Researcher: The target is a PepSY domain-containing protein from Alphaproteobacteria, possibly just one domain of it. Its sequence is: MSTAVFGLFSSFGGLVANAQTSDVEDVKNLLAAQVRDQGHTCDEPQSATKEENLSKPDEEVWDLECEDATYRVKLVPDMAAEIEKIE

The starting design is a helical minibinder of 91 residues: SREERVRRLINSYFDRIPDMDPEDMVEALRELKEEVVGFVKNEESKEQVEEMFDAAIKRIERKLKSKELSRLLLNFQIRLVLKIAAILKQQ

What site does it occupy?

Modeller: Every structure and outcome here is computed, and none is measured in a laboratory. The target's site includes a helical stretch where Val27, Leu30 and Leu31 lie between acidic residues, Asp23 and Asp26 at one end and Asp37 at the other. Nearby are Trp62, on a strand, and a loop from Leu75 to Ala81. The binder's fourth helix lies across this surface, its first helix meets the Asp26 end, and its third reaches Asp78 in the loop.

Researcher: Each step builds on the working design, the best so far. What happens with serine in place of Arg7, in the binder's first helix?

Modeller: It is predicted to bind far worse. Arginine forms a salt bridge with the target's Asp26, hydrogen bonds to the Thr21 backbone and rests against Ser22 and Asp23. With serine, no reliable pose emerges. A short, neutral side chain probably cannot reach or complement this acidic patch.

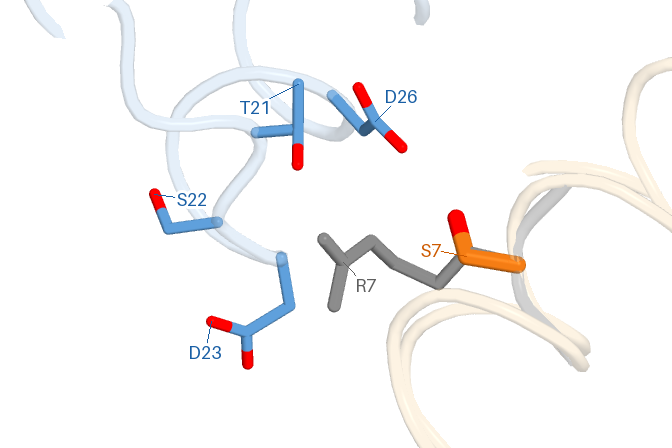
Serine in place of Arg7, overlaid on the earlier pose by the target's Thr21, Asp23 and Asp26, with the old side chain gray, the new one orange and target residues blue. In every panel, a dashed line is a polar contact in that particular model; the discussion ignores those that don't recur across predictions.

Researcher: What about methionine in place of Leu74, in the fourth helix?

Modeller: That scores above the start and becomes the working design. Both side chains lie against the target's Ala33, Gln34 and Asp37, while the binder's Ser70 loses its hydrogen bond to Asp37. The contacts alone don't explain the gain, though flexible, unbranched methionine may follow the helix surface more closely.

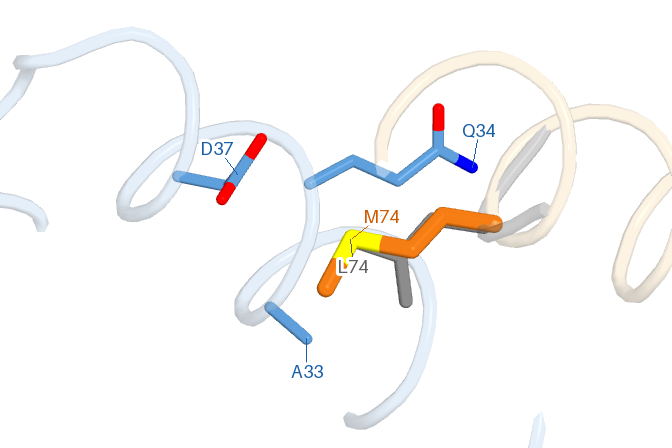
Methionine in place of Leu74, beside the target's Ala33, Gln34 and Asp37.

Researcher: And isoleucine in place of that Met74?

Modeller: The mutation is expected to hurt greatly, so methionine stays. Isoleucine touches the same target residues, but contacts shift elsewhere. The binder's Ser70 regains its bond to Asp37, and its Asn75 gains a backbone hydrogen bond to Gln34. Meanwhile Asn75 loses touch with the target's Ala81, and Arg7 loses its bond to the target's Thr21. Branching next to the backbone may fit poorly here and disturb how the helix sits.

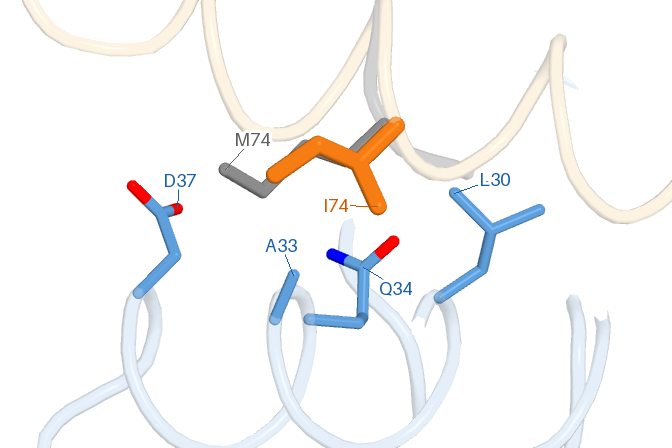
Isoleucine in place of Met74, with the target's Leu30, Ala33, Gln34 and Asp37.

Researcher: Further along that helix, how does leucine in place of Arg79 fare?

Modeller: It scores far below the working design. Arginine lies against Leu75 and Pro77 in the target's loop, and the variant cannot be placed with confidence. Those neighbours are nonpolar, yet leucine is no substitute, which suggests that arginine's length or charge matters.

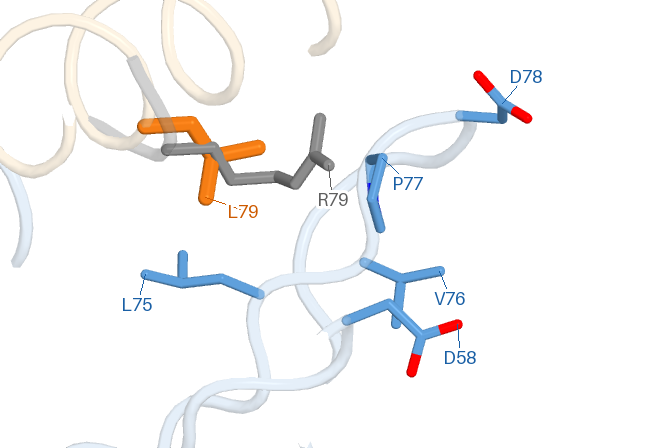
Leucine in place of Arg79, near the target's Asp58, Leu75 and Pro77.

Researcher: What of isoleucine in place of Glu4, in the first helix, together with alanine in place of Arg79?

Modeller: The pair is predicted to weaken binding sharply. Glu4 touches the target's Gln20 beforehand, and Arg79 has its loop contacts; afterwards the pose is uncertain. Losing arginine could be enough, given the leucine result, but this step cannot separate the mutations.

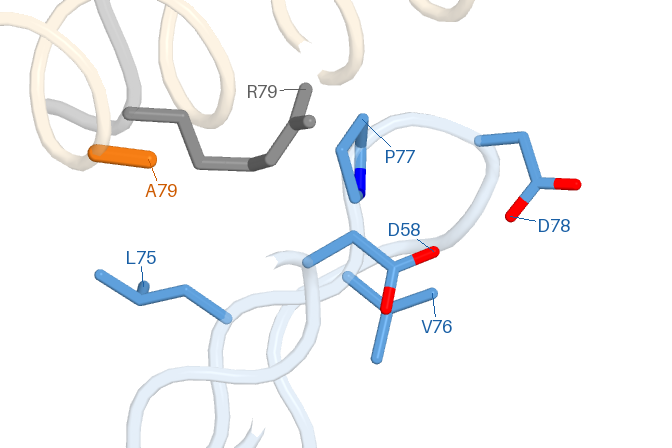
Alanine in place of Arg79, near the target's Asp58, Leu75 and Pro77.

Researcher: How about tryptophan in place of Met74?

Modeller: Predicted binding is far worse. Methionine's fit against the target's Ala33, Gln34 and Asp37 gives way to a complex with no dependable arrangement. The rigid indole may be too bulky. Taken with leucine and isoleucine, this suggests that shape matters here as well as hydrophobicity.

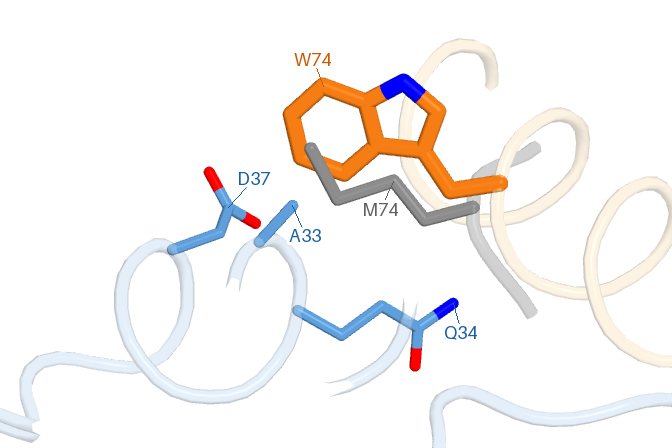
Tryptophan in place of Met74, beside the target's Ala33, Gln34 and Asp37.

Researcher: Back in the first helix, what does isoleucine in place of Arg8 do?

Modeller: It scores about level with the working design and is not kept. Unlike the neighbouring Arg7, neither side chain holds a steady contact with the target, so there is probably little to lose in this exchange.

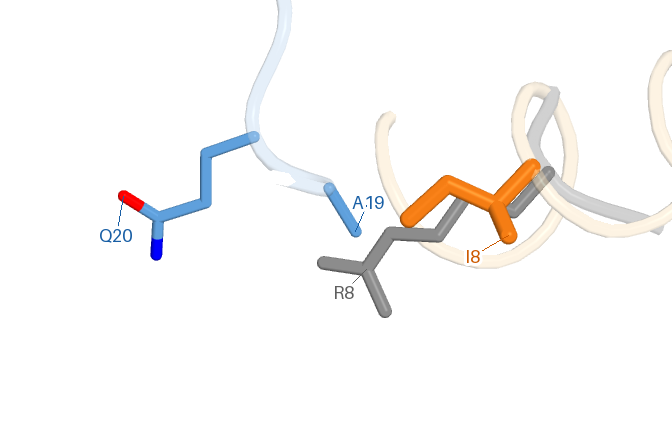
Isoleucine in place of Arg8, with the target's Ala19 and Gln20.

Researcher: And lysine in place of Arg30, in the binder's second helix?

Modeller: Predicted binding is essentially unchanged, and arginine stays. The mutation preserves the positive charge at a position away from the target.

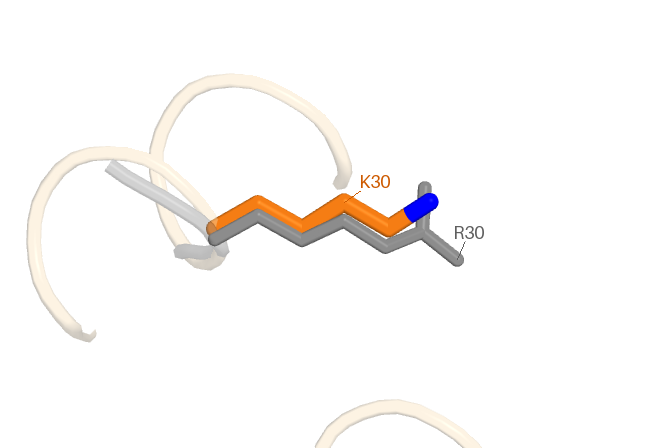
Lysine in place of Arg30, with no target residue close enough to draw.

Researcher: What about lysine in place of Arg62, in the third helix?

Modeller: This is predicted to strengthen binding, and Lys62 joins Met74 in the working design. Neither arginine nor lysine consistently touches the target here, so the contacts leave the improvement unexplained.

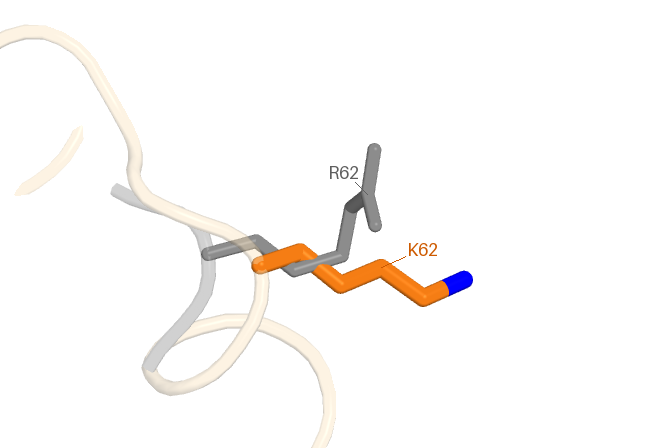
Lysine in place of Arg62, with no target residue near enough to show.

Researcher: How does tryptophan in place of Arg8 compare?

Modeller: It is predicted to bind worse. Position 8 still makes no lasting contact, but elsewhere the binder's Leu72 loses touch with the target's Asp78. Since isoleucine is tolerated, the large ring seems a likelier cause than the lost charge, though any effect appears indirect.

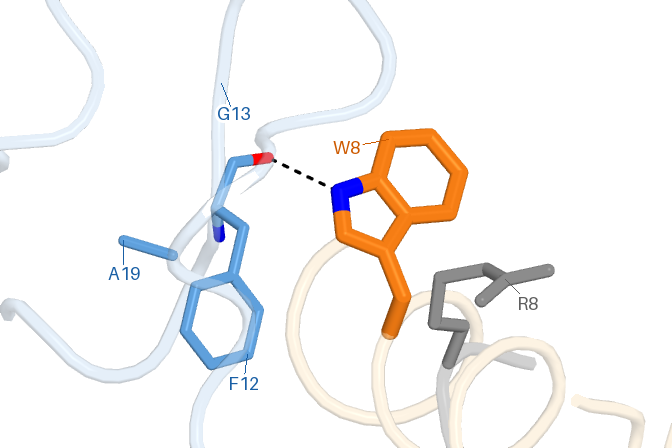
Tryptophan in place of Arg8, with the target's Phe12, Gly13 and Ala19.

Researcher: And tyrosine in place of Ala55, in the third helix?

Modeller: That scores below the working design. Alanine only grazes the target's Asp78, whereas tyrosine presses against it and forms a hydrogen bond. Added contact need not be favorable: accommodating the ring, or stripping water from the aspartate, may cost more than the bond returns.

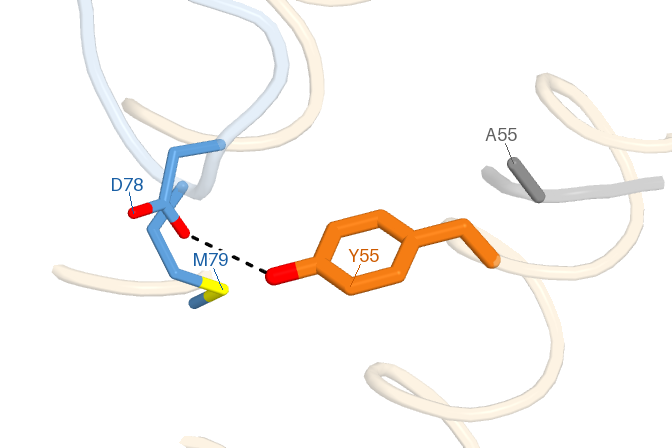
Tyrosine in place of Ala55, beside the target's Asp78 and Met79.

Researcher: What happens with glycine in place of Ala55 plus arginine in place of Ser70, in the fourth helix?

Modeller: Together they are expected to help, and both enter the working design. Serine scarcely reaches the target's Asp37, but arginine lies against it and makes a salt bridge. Glycine, like alanine, just brushes the target's Asp78. Elsewhere, the binder's Ala56 gains a backbone hydrogen bond to Asp78, its Arg71 settles against Asp37, and its Asn75 meets Ala80. The new charge pair is a plausible cause, as is extra room by the loop, but neither mutation is assessed alone.

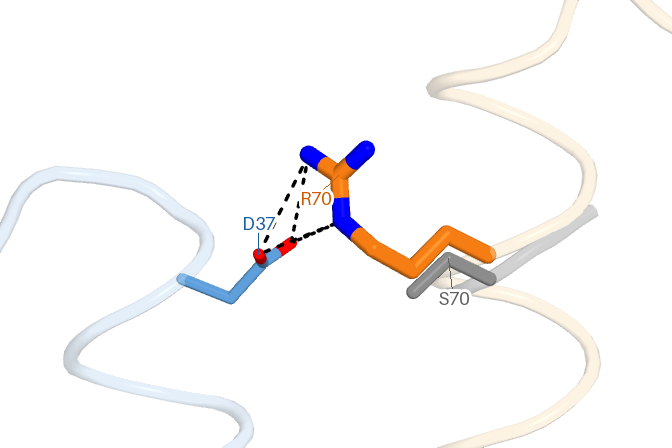
Arginine in place of Ser70, beside the target's Asp37.

Researcher: What about tyrosine in place of Asn75, in the binder's fourth helix?

Modeller: It is predicted to weaken binding greatly. Asparagine hydrogen bonds to the backbone of the target's Val76 and Met79 and nestles against Ala80 and Ala81. Tyrosine yields no trustworthy pose. A small amide can both donate and accept hydrogen bonds at close range, a geometry the long aromatic side chain probably cannot reproduce.

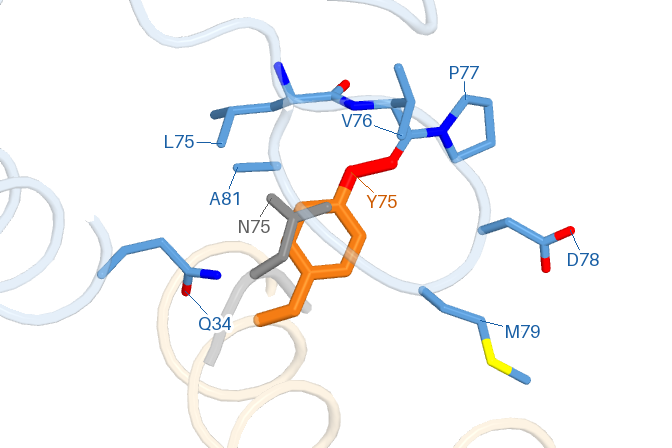
Tyrosine in place of Asn75, with target residues including Gln34, Val76, Met79 and Ala81.

Researcher: And lysine in place of Ala56, in the third helix, with tryptophan in place of Asn75?

Modeller: This variant scores far below the working design. Both original residues hold the target's loop, Ala56 through its backbone bond to Asp78 and Asn75 through its bonds to Val76 and Met79. With both enlarged, the binder's placement is unresolved. Crowding at the loop would fit the tyrosine result, but the blame cannot be divided.

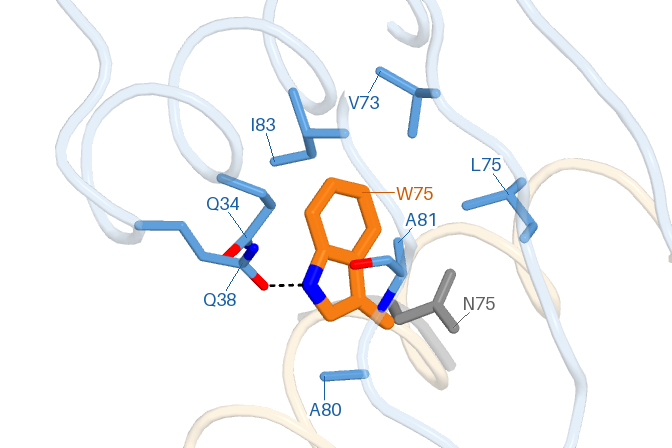
Tryptophan in place of Asn75, with target residues including Gln34, Leu75, Ala80 and Ala81.

Researcher: How does methionine in place of Arg71, in the fourth helix, fare?

Modeller: It is expected to hurt. Arginine lies against the target's Asp37, forms a salt bridge with it and hydrogen bonds to its backbone, while also touching Gln38 and Ala80. Methionine keeps only the Gln38 and Ala80 contacts. It seems to mimic arginine's nonpolar stem without replacing the charged tip.

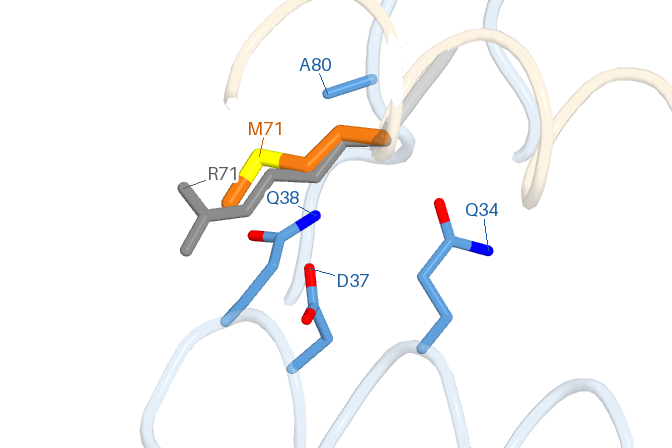
Methionine in place of Arg71, beside the target's Asp37, Gln38 and Ala80.

Researcher: What of tyrosine in place of Ile78, in the same helix?

Modeller: The design is predicted to bind much worse. Isoleucine sits among the target's Leu30, Leu31 and Leu75, in the hydrophobic middle of the site. No convincing pose appears with tyrosine, which is probably too large and may push a hydroxyl into nonpolar surroundings.

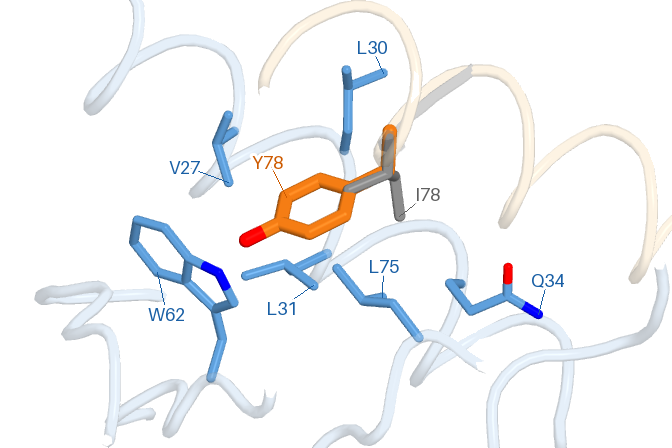
Tyrosine in place of Ile78, overlaid on the earlier pose among the target's Leu30, Leu31, Trp62 and Leu75.

Researcher: And valine in place of Arg71?

Modeller: That scores far below the working design. Of arginine's target partners, valine retains only Ala80. The binder's Leu72 also loses the target's Met79, and its Asn75 no longer rests against Ala80 and Ala81. Methionine and valine both lack the charge, so valine's larger penalty suggests that reach matters too, perhaps along with its poorer fit in helices.

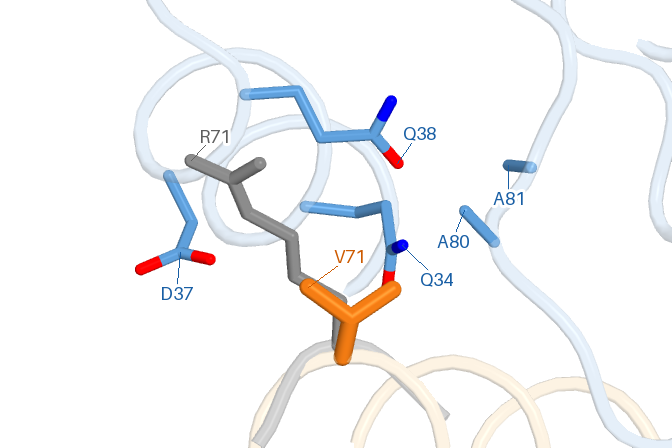
Valine in place of Arg71, with the target's Asp37, Gln38, Ala80 and Ala81.

Researcher: What does methionine in place of Ala56 do?

Modeller: It is predicted to weaken binding. The backbone hydrogen bond to the target's Asp78 gives way to a glancing touch. The binder's Arg71 also stops packing against Asp37 and Ala80, and its Ala85 parts from Asp23. A larger side chain may hold the third helix off the loop and tilt the binder.

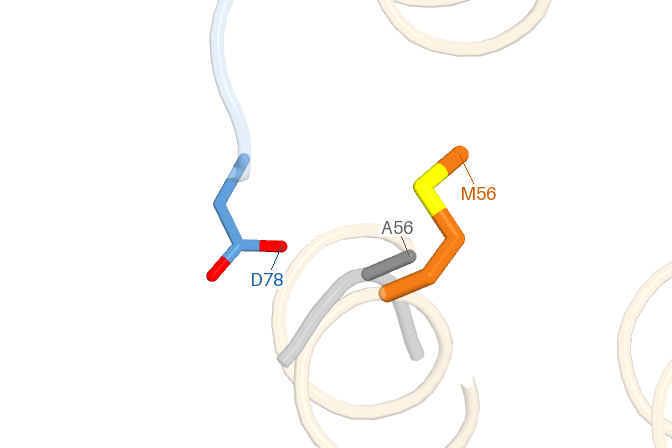
Methionine in place of Ala56, beside the target's Asp78.

Researcher: And glycine in place of Ser1, at the binder's amino terminus?

Modeller: It is expected to make little difference, so serine stays. Neither residue engages the target steadily. The binder's Arg7 picks up a contact with the target's Ser22, without evident benefit.

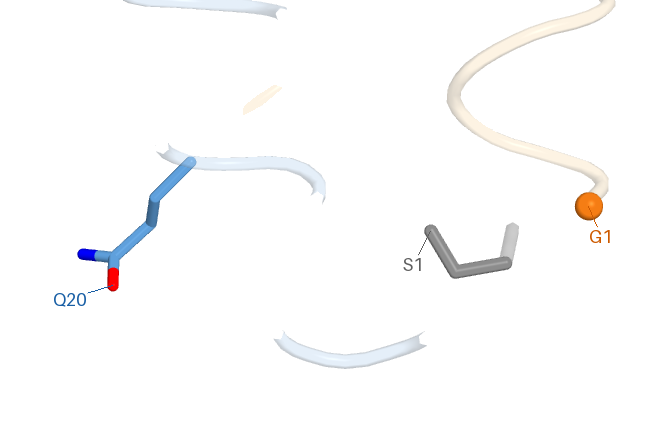
Glycine in place of Ser1, with the target's Gln20.

Researcher: Which design comes out best overall?

Modeller: The one with glycine in place of Ala55, lysine in place of Arg62, arginine in place of Ser70 and methionine in place of Leu74. It is predicted to bind far better than the start, and its interface is modelled with confidence. Its sequence is: SREERVRRLINSYFDRIPDMDPEDMVEALRELKEEVVGFVKNEESKEQVEEMFDGAIKRIEKKLKSKELRRLLMNFQIRLVLKIAAILKQQ

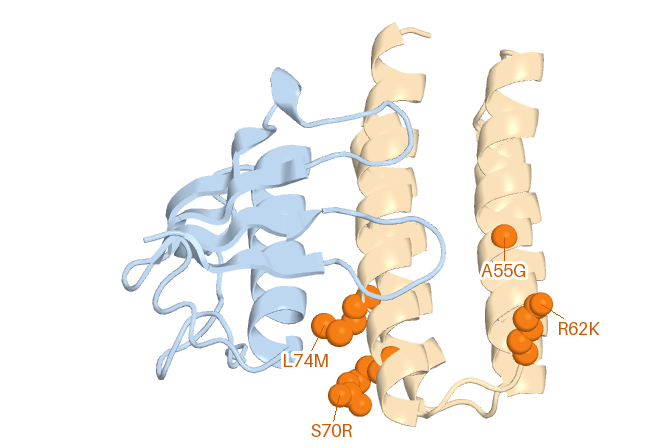
The whole final complex, with the target pale blue, the binder pale orange and the side chains that differ from the start as orange spheres.

Researcher: What does this target want from a binder?

Modeller: The predictions favor a helix with a well-fitted nonpolar middle and positive charges toward its ends. In the middle, the binder's Ile78 meets the target's leucines, and its Leu82 meets Val27 and Trp62. Methionine is preferred to leucine, isoleucine or tryptophan at binder position 74.

Around that centre, they favor long, basic side chains facing the target's aspartates: Arg7 at Asp26, Arg71 at Asp37, and Arg79, which lies on the loop and pairs with Asp58 in the final complex. The binder's Arg70 and Lys89 add salt bridges to Asp37 and Asp23, though no step isolates their worth.

At the target's loop, they favor compact binder residues: Asn75 to bond with its backbone, alanine at position 56, and glycine or alanine at 55. They argue against removing the arginines at 7, 71 or 79, putting large aromatic rings at 74, 75 or 78, and adding bulk at 55 or 56, even where it brings a new hydrogen bond.